The target was a phosphoadenosine phosphosulfate reductase family protein from Lachnospiraceae.

Target sequence: MLCNNCKEELTQDNVYPSDRRYCADCGQKHALYLQERRQTLASLRDMNLESKIVQTRYFIRQAVMEFGLDKVYISYSGGKDSTVLSHIAKQMYPDILHLFSNTTNEYPETIRHIRWEKEENGTNLITVLPIDAKGEMWTFKKIIEHYGYPMFSK

Starting minibinder: HEEEIYRLTVRAPGDRRAEGRFYKRNGNDYFVIKFYKGDEYKLTLIFLASKPISKPLAEIIALHFLNQLDQ

Here is the predicted structure of the unmutated complex.
């Protein structure tokens, strides 16, 4: 068996214990490379997050200044990105309105999380259902035409 | 600058309508709805999103608020 890097024959005396694809020298160099790569990726991730937060605060503030706090809703899905948006918005405006649109094809865990967010965490949130222009719930046929089958298997 | 992704119009009995625009501004997604009855402007609502709001979802949002207008 040959070292993946230097192509020297691997023996029990020269193999890198933590990664047996390499000899000791190449294994150590590879481990250092991976450590440096992880540190670089972490630094880039942190920088991008901070810039995103600054940009997000700016746009929330501009929207509130242009339209008024009582006219601005946070579209909340319960996912990671919408939770970050919600968190930033609540830091700036604790009572900012949130909207969850229930398409009736949501996972049960999502529905329970939205209920918890409103009722226990105190987020100012409303849930919207698919309702036609007459104020009636969409028929089963219309729901399938709009979102596809099987809506109720979730 | 703004990049418009789509527009929509939703109508309801009593000459009510909602005119919606979904656009991206500086990496964030915005949905703005203006409400009218006849020629009379009534109000504007804005919805901030972390991910694109699909047109079907935007129609649900617009209908919800339109149904509350002058009922």
């Amino acid at each position: 068996m040959l070292c993946n890097n230097c192509k020297e024959e691997l023996t029990q005396d020269n193999v890198y214990p933590s990664d047996r694809r390499y000899c000791a020298d190449c294994g150590q160099k590879h481990a250092l490379y991976l450590q440096e790569r992880r540190q670089t990726l972490a630094s880039l991730r942190d920088m991008n997050l901070e810039s995103k937060i600054v940009q997000t605060r700016y746009f929330i503030r501009q929207a509130v200044m242009e339209f008024g706090l009582d006219k601005v809703y946070i579209s909340y899905s319960g996912g990671k990105d919408s939770t970050v948006l919600s968190h930033i918005a609540k830091q700036m405006y604790p009572d900012i309105l949130h909207l969850f649109s229930n398409t009736t094809n949501e996972y049960p865990e999502t529905i329970r999380h939205i209920r918890w967010e409103k009722e226990e965490n105190g987020t100012n949130l409303i849930t919207v259902l698919p309702i036609d222009a007459k104020g009636e719930m969409w028929t089963f046929k219309k729901i399938i035409e709009h979102y596809g089958y099987p809506m109720f298997s979730k | 600058h703004e990049e418009e992704i789509y527009r929509l119009t939703v109508r309801a009995p009593g000459d009510r309508r909602a005119e919606g625009r979904f656009y991206k501004r500086n990496g964030n997604d915005y949905f703005v709805i203006k409400f009218y009855k006849g020629d009379e402007y009534k109000l504007t609502l804005i919805f901030l999103a972390s991910k694109p709001i699909s047109k079907p979802l935007a129609e649900i949002i617009a209908l919800h608020f339109l149904n509350q207008l002058d009922q």

All structures and effects on binding were computed, not measured.

With aspartate in place of Phe47 and phenylalanine in place of Leu63 in the binder, contact with the target was predicted to weaken greatly. Phe47 had rested against target Tyr73 and Leu99, and Leu63 against target Asp132 and Ala133. No reliable pose emerged, perhaps because a charge had entered a hydrophobic contact. The starting design remained the template for the next step.

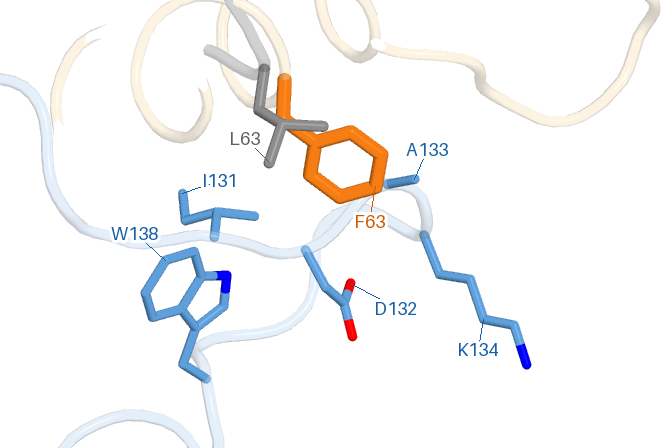
Phenylalanine (orange) in place of Leu63 (gray), overlaid on the earlier pose, with target Ile131, Asp132, Ala133 and Trp138 in blue. The close-ups each come from a single predicted structure, whose polar contacts are dashed; a bond that most other predictions lack is treated as absent in the text.

For predicted binding, phenylalanine in place of Tyr30 with tyrosine in place of Phe47 was highly detrimental. Binder Tyr30, on the third strand, had leaned on target Phe59. The pair merely removed one hydroxyl and added another, yet the binder could no longer be placed with confidence. Burying a hydroxyl near target Leu99 may have been costly.

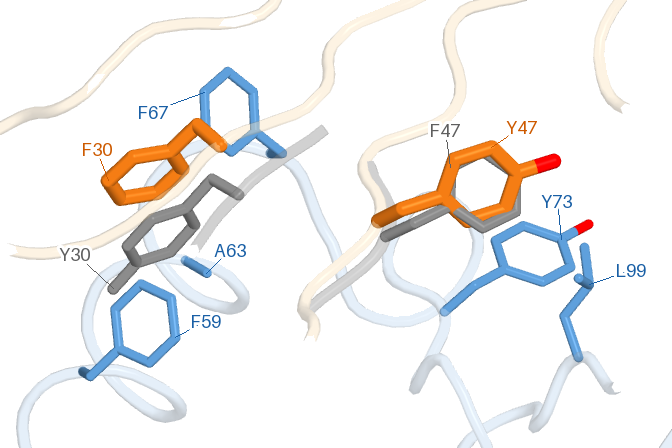
Phenylalanine in place of Tyr30 and tyrosine in place of Phe47, with target Phe59, Tyr73 and Leu99.

Relative to the template, glycine in place of Asn26 and glutamate in place of Pro56 sharply weakened the modelled association. The binder's loop residue Asn26 had met target Phe59, and its helical Pro56 had met target His146 and Tyr147. The new pose was uncertain; both changes could have loosened the backbone and cost packing against these rings.

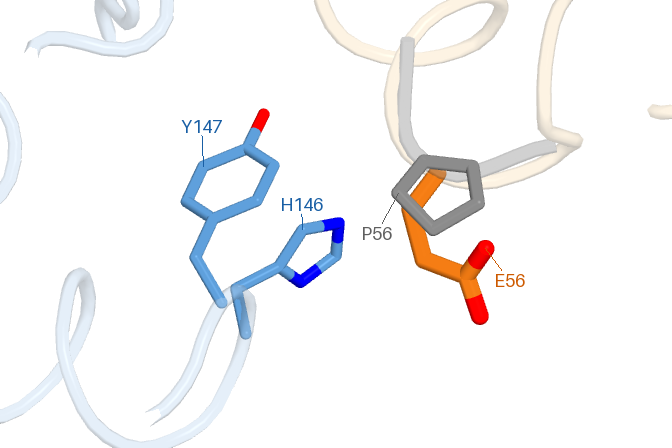
Glutamate in place of Pro56, overlaid on the earlier pose, with target His146 and Tyr147.

When glutamine was put in place of Arg16 and serine in place of Asn67, contact was expected to strengthen. Binder position 16 had no lasting contact before or after, and serine lost the hydrogen bond from Asn67 to the backbone of target Asp132. The contacts did not explain the gain. Both changes entered the template.

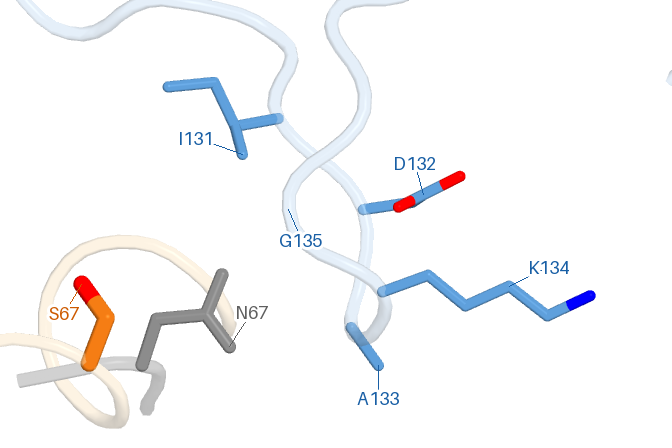
Serine in place of Asn67, with target Ile131, Asp132 and Ala133.

As far as computed binding went, threonine in place of Tyr30 with proline in place of Ile46 was very damaging. Ile46, on the binder's fourth strand, had packed against target Phe67 and Val72 and formed backbone hydrogen bonds with target Lys71 and Tyr73. Proline lacks an amide hydrogen for such strand pairing, which may explain why no dependable complex appeared.

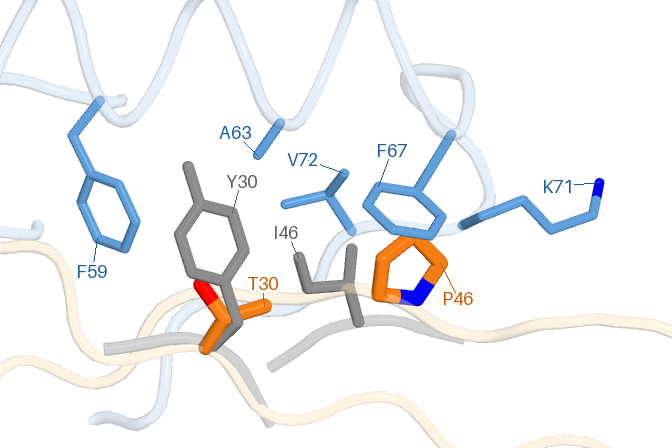
Threonine in place of Tyr30 and proline in place of Ile46, on the earlier pose, with target Phe59, Phe67 and Val72.

Compared with the template, isoleucine in place of Leu57 and asparagine in place of Ser67 strengthened the predicted association. On the binder's helix, Leu57 had lain against target Ser101, whereas isoleucine only grazed Ser101 and Thr103. The restored Asn67 brushed target Ile131 and Asp132, where serine had made no steady contact. These light touches offered no clear explanation. Both changes were kept.

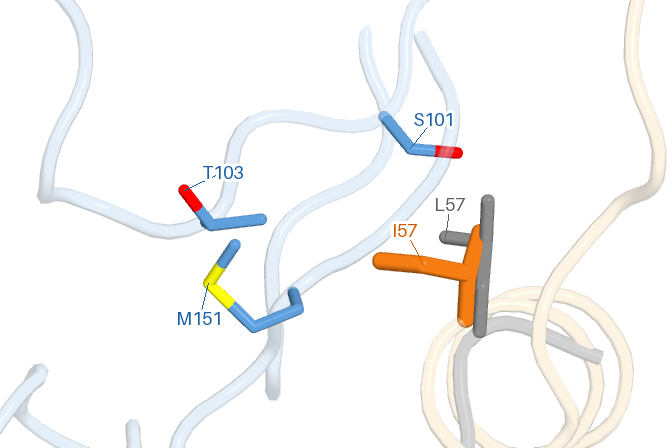
Isoleucine in place of Leu57, with target Ser101, Thr103 and Met151.

With serine in place of Thr44 and lysine in place of Ala49, contact was predicted to fall off steeply. On the binder's fourth strand, Thr44 had met target Phe67, while Ala49 had skimmed target Phe59, Ser75 and Leu85. The variant found no convincing pose, possibly for lack of room for a long, charged side chain.

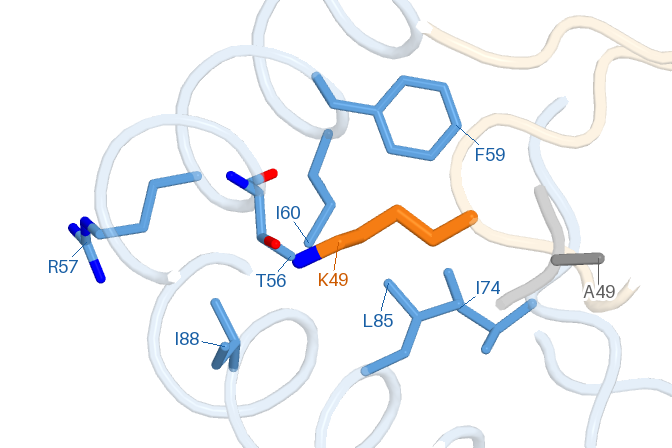
Lysine in place of Ala49, on the earlier pose, with target Phe59, Ile60, Ile74 and Leu85.

For modelled binding, glutamate in place of Tyr30 with proline in place of Ala49 was strongly detrimental. The binder's placement became unreliable. Glutamate removed the ring that had faced target Phe59, and proline may have distorted the strand near target Ser75.

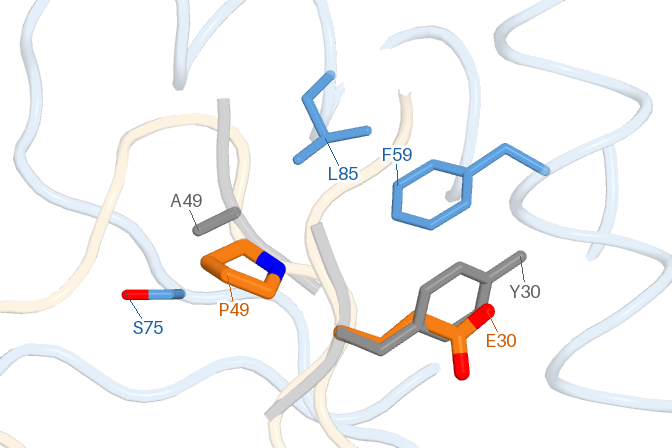
Glutamate in place of Tyr30 and proline in place of Ala49, on the earlier pose, with target Phe59, Ser75 and Leu85.

Against the template, valine in place of Phe65 and leucine in place of Asn67 greatly weakened the computed association. Phe65 had reached from the binder's helix to target Tyr73, Leu99 and Ile126, while Asn67 had made only glancing contact. No trustworthy pose remained; valine was plausibly too short to cover that hydrophobic patch.

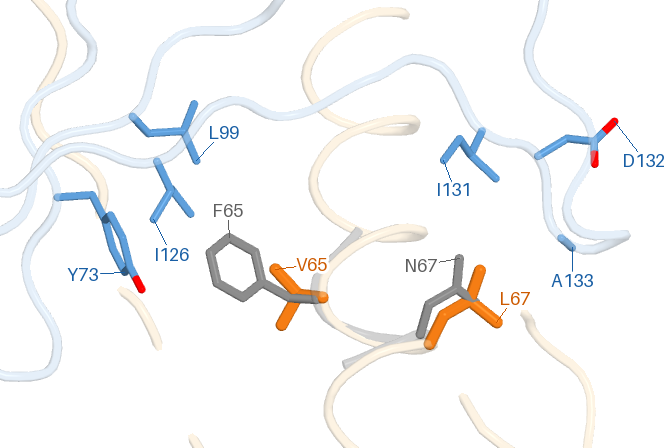
Valine in place of Phe65 and leucine in place of Asn67, on the earlier pose, with target Tyr73, Leu99, Ile126 and Asp132.

When valine stood in place of Ala49 and glutamate in place of Lys51, contact was expected to weaken severely. Valine pressed on target Ser75, which alanine had only skimmed. In the binder's adjoining loop, Lys51 had rested on target Ser153, but glutamate scarcely reached target Ser77 and Lys154. Repulsion from nearby target Asp81 may have contributed.

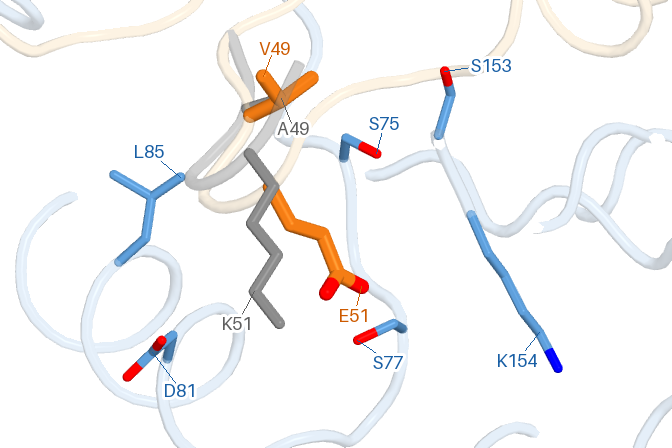
Valine in place of Ala49 and glutamate in place of Lys51, with target Ser75, Asp81, Ser153 and Lys154.

In terms of predicted binding, leucine in place of both Ile46 and Phe47 was detrimental. Binder Leu46 kept the backbone hydrogen bonds and contact with target Phe67, but traded target Val72 for Ala63. Leu47 kept target Tyr73 but traded Leu99 for Ser75. The leucines seemingly fitted this hydrophobic surface less well, although binder Ile60 gained contact with target Ile143.

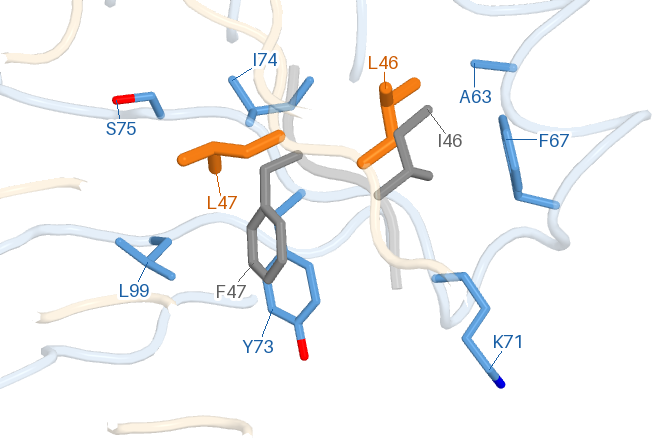
Leucine in place of Ile46 and Phe47, with target Ala63, Phe67, Tyr73, Ser75 and Leu99.

Relative to the template, arginine in place of Gln16 and alanine in place of Ser50 strengthened the modelled association. Binder position 16 still made no steady contact. In the loop, Ala50 gave up serine's hydrogen bond to the backbone of target Ser82, stayed against target Asp81 and gained Leu85, which may have suited its methyl group. Binder Lys51 also settled against Asp81. Both changes were carried forward.

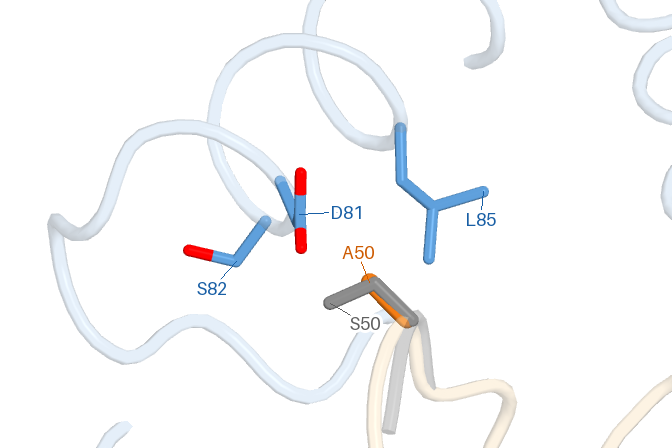
Alanine in place of Ser50, with target Asp81, Ser82 and Leu85.

With arginine in place of Tyr30 and proline in place of Leu48, contact was predicted to weaken drastically. Binder Leu48 had nestled among target Phe59, Ile60, Ala63, Val72 and Ile74, its backbone bonded to target Tyr73 and Ser75. No pose was credible. Proline probably disrupted both packing and pairing, while arginine brought a charge beside Phe59.

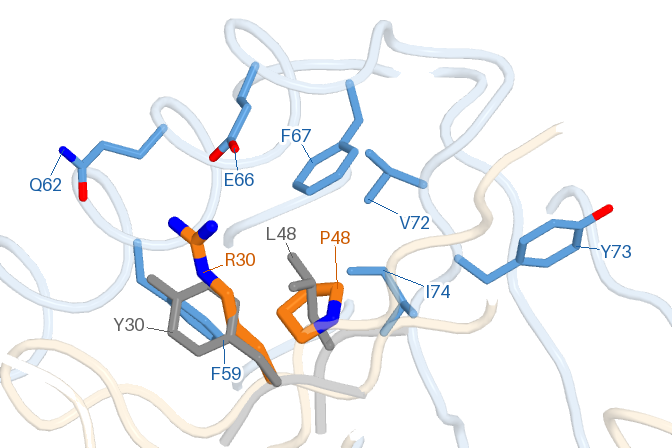
Arginine in place of Tyr30 and proline in place of Leu48, on the earlier pose, with target Phe59, Val72, Tyr73 and Ile74.

For computed binding, glutamate in place of Ile46 with aspartate in place of Pro52 was highly unfavorable. The binder's loop residue Pro52 had only brushed target Ser153 and Lys154. The complex was left poorly defined, perhaps because a carboxylate had replaced the hydrocarbon against target Phe67 and Val72.

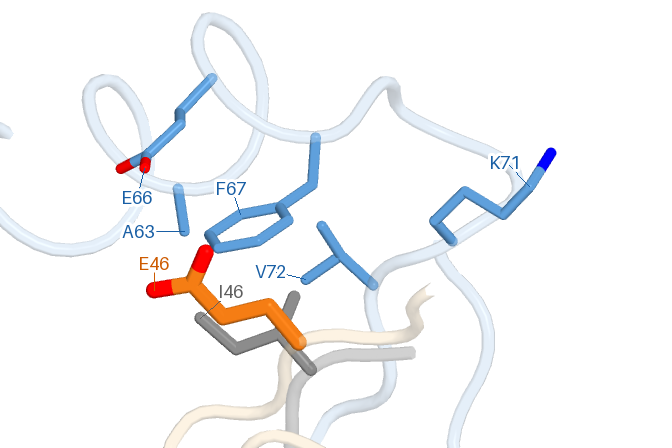
Glutamate in place of Ile46, on the earlier pose, with target Ala63, Phe67 and Val72.

Compared with the template, lysine in place of Ile46 and leucine in place of Ala50 made the predicted association much weaker. No secure pose was found. A positive charge may have suited target Phe67 and Val72 no better than a negative one, and leucine could have crowded target Asp81 and Leu85.

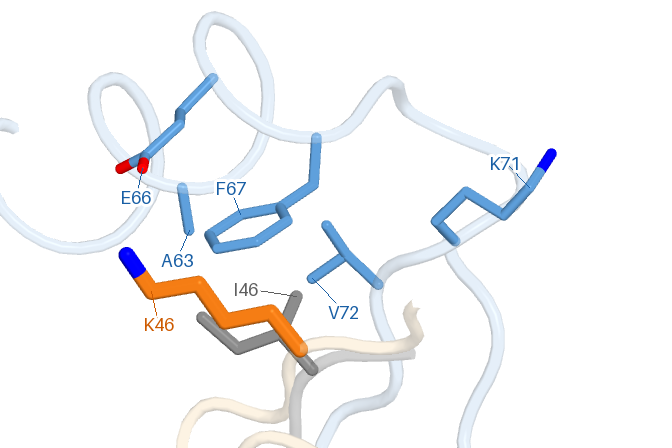
Lysine in place of Ile46, on the earlier pose, with target Glu66, Phe67 and Val72.

When isoleucine went in place of Leu45 and proline in place of Lys51, contact was expected to weaken. Binder Ile45 kept target Tyr73 but lost Lys71, and Pro51 hardly touched target Asp81, where lysine had offered a complementary charge. These losses apparently outweighed a new backbone hydrogen bond from binder Ala50 to target Ser82 and new packing of binder Ile53 against target Ser75. The template stood.

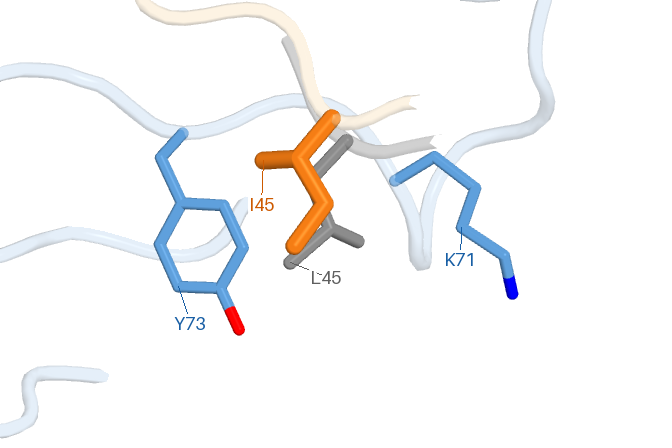
Isoleucine in place of Leu45, with target Lys71 and Tyr73.

The best design overall was: HEEEIYRLTVRAPGDRRAEGRFYKRNGNDYFVIKFYKGDEYKLTLIFLAAKPISKPIAEIIALHFLNQLDQ

It was predicted to bind far better than the start, with a confidently modelled interface. Because positions 16 and 67 had reverted, it differed only by alanine in place of Ser50 and isoleucine in place of Leu57.

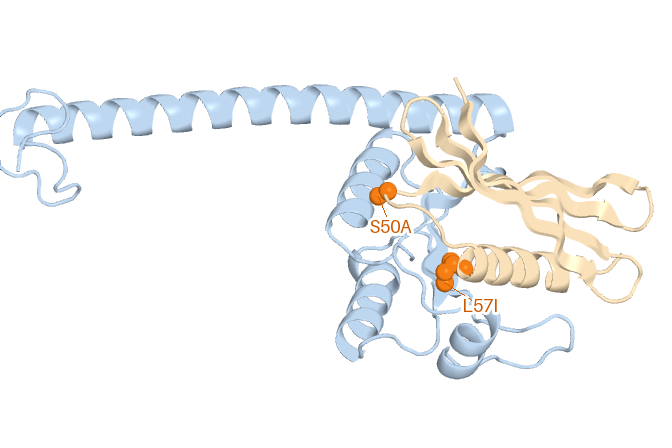
The whole final complex, with the target pale blue, the binder pale orange, and binder Ala50 and Ile57 as orange spheres.

The predictions favored a binder strand paired with the backbone of target Lys71, Tyr73 and Ser75, with hydrophobic Ile46 and Leu48 facing the surface around target Phe67 and Val72. Binder Leu45 and aromatic Phe47 and Phe65 covered the patch around target Tyr73 and Leu99, while binder Tyr30 met target Phe59 and binder Pro56 met target Tyr147. The favored binder also had small residues at 49 and 50, lysine at 51 near target Asp81, and isoleucine at 57. Since changes always came in pairs, each preference remained an inference. The predictions argued against proline or charge within the pairing strand, extra bulk at 49 or 50, and smaller side chains at 47 or 65.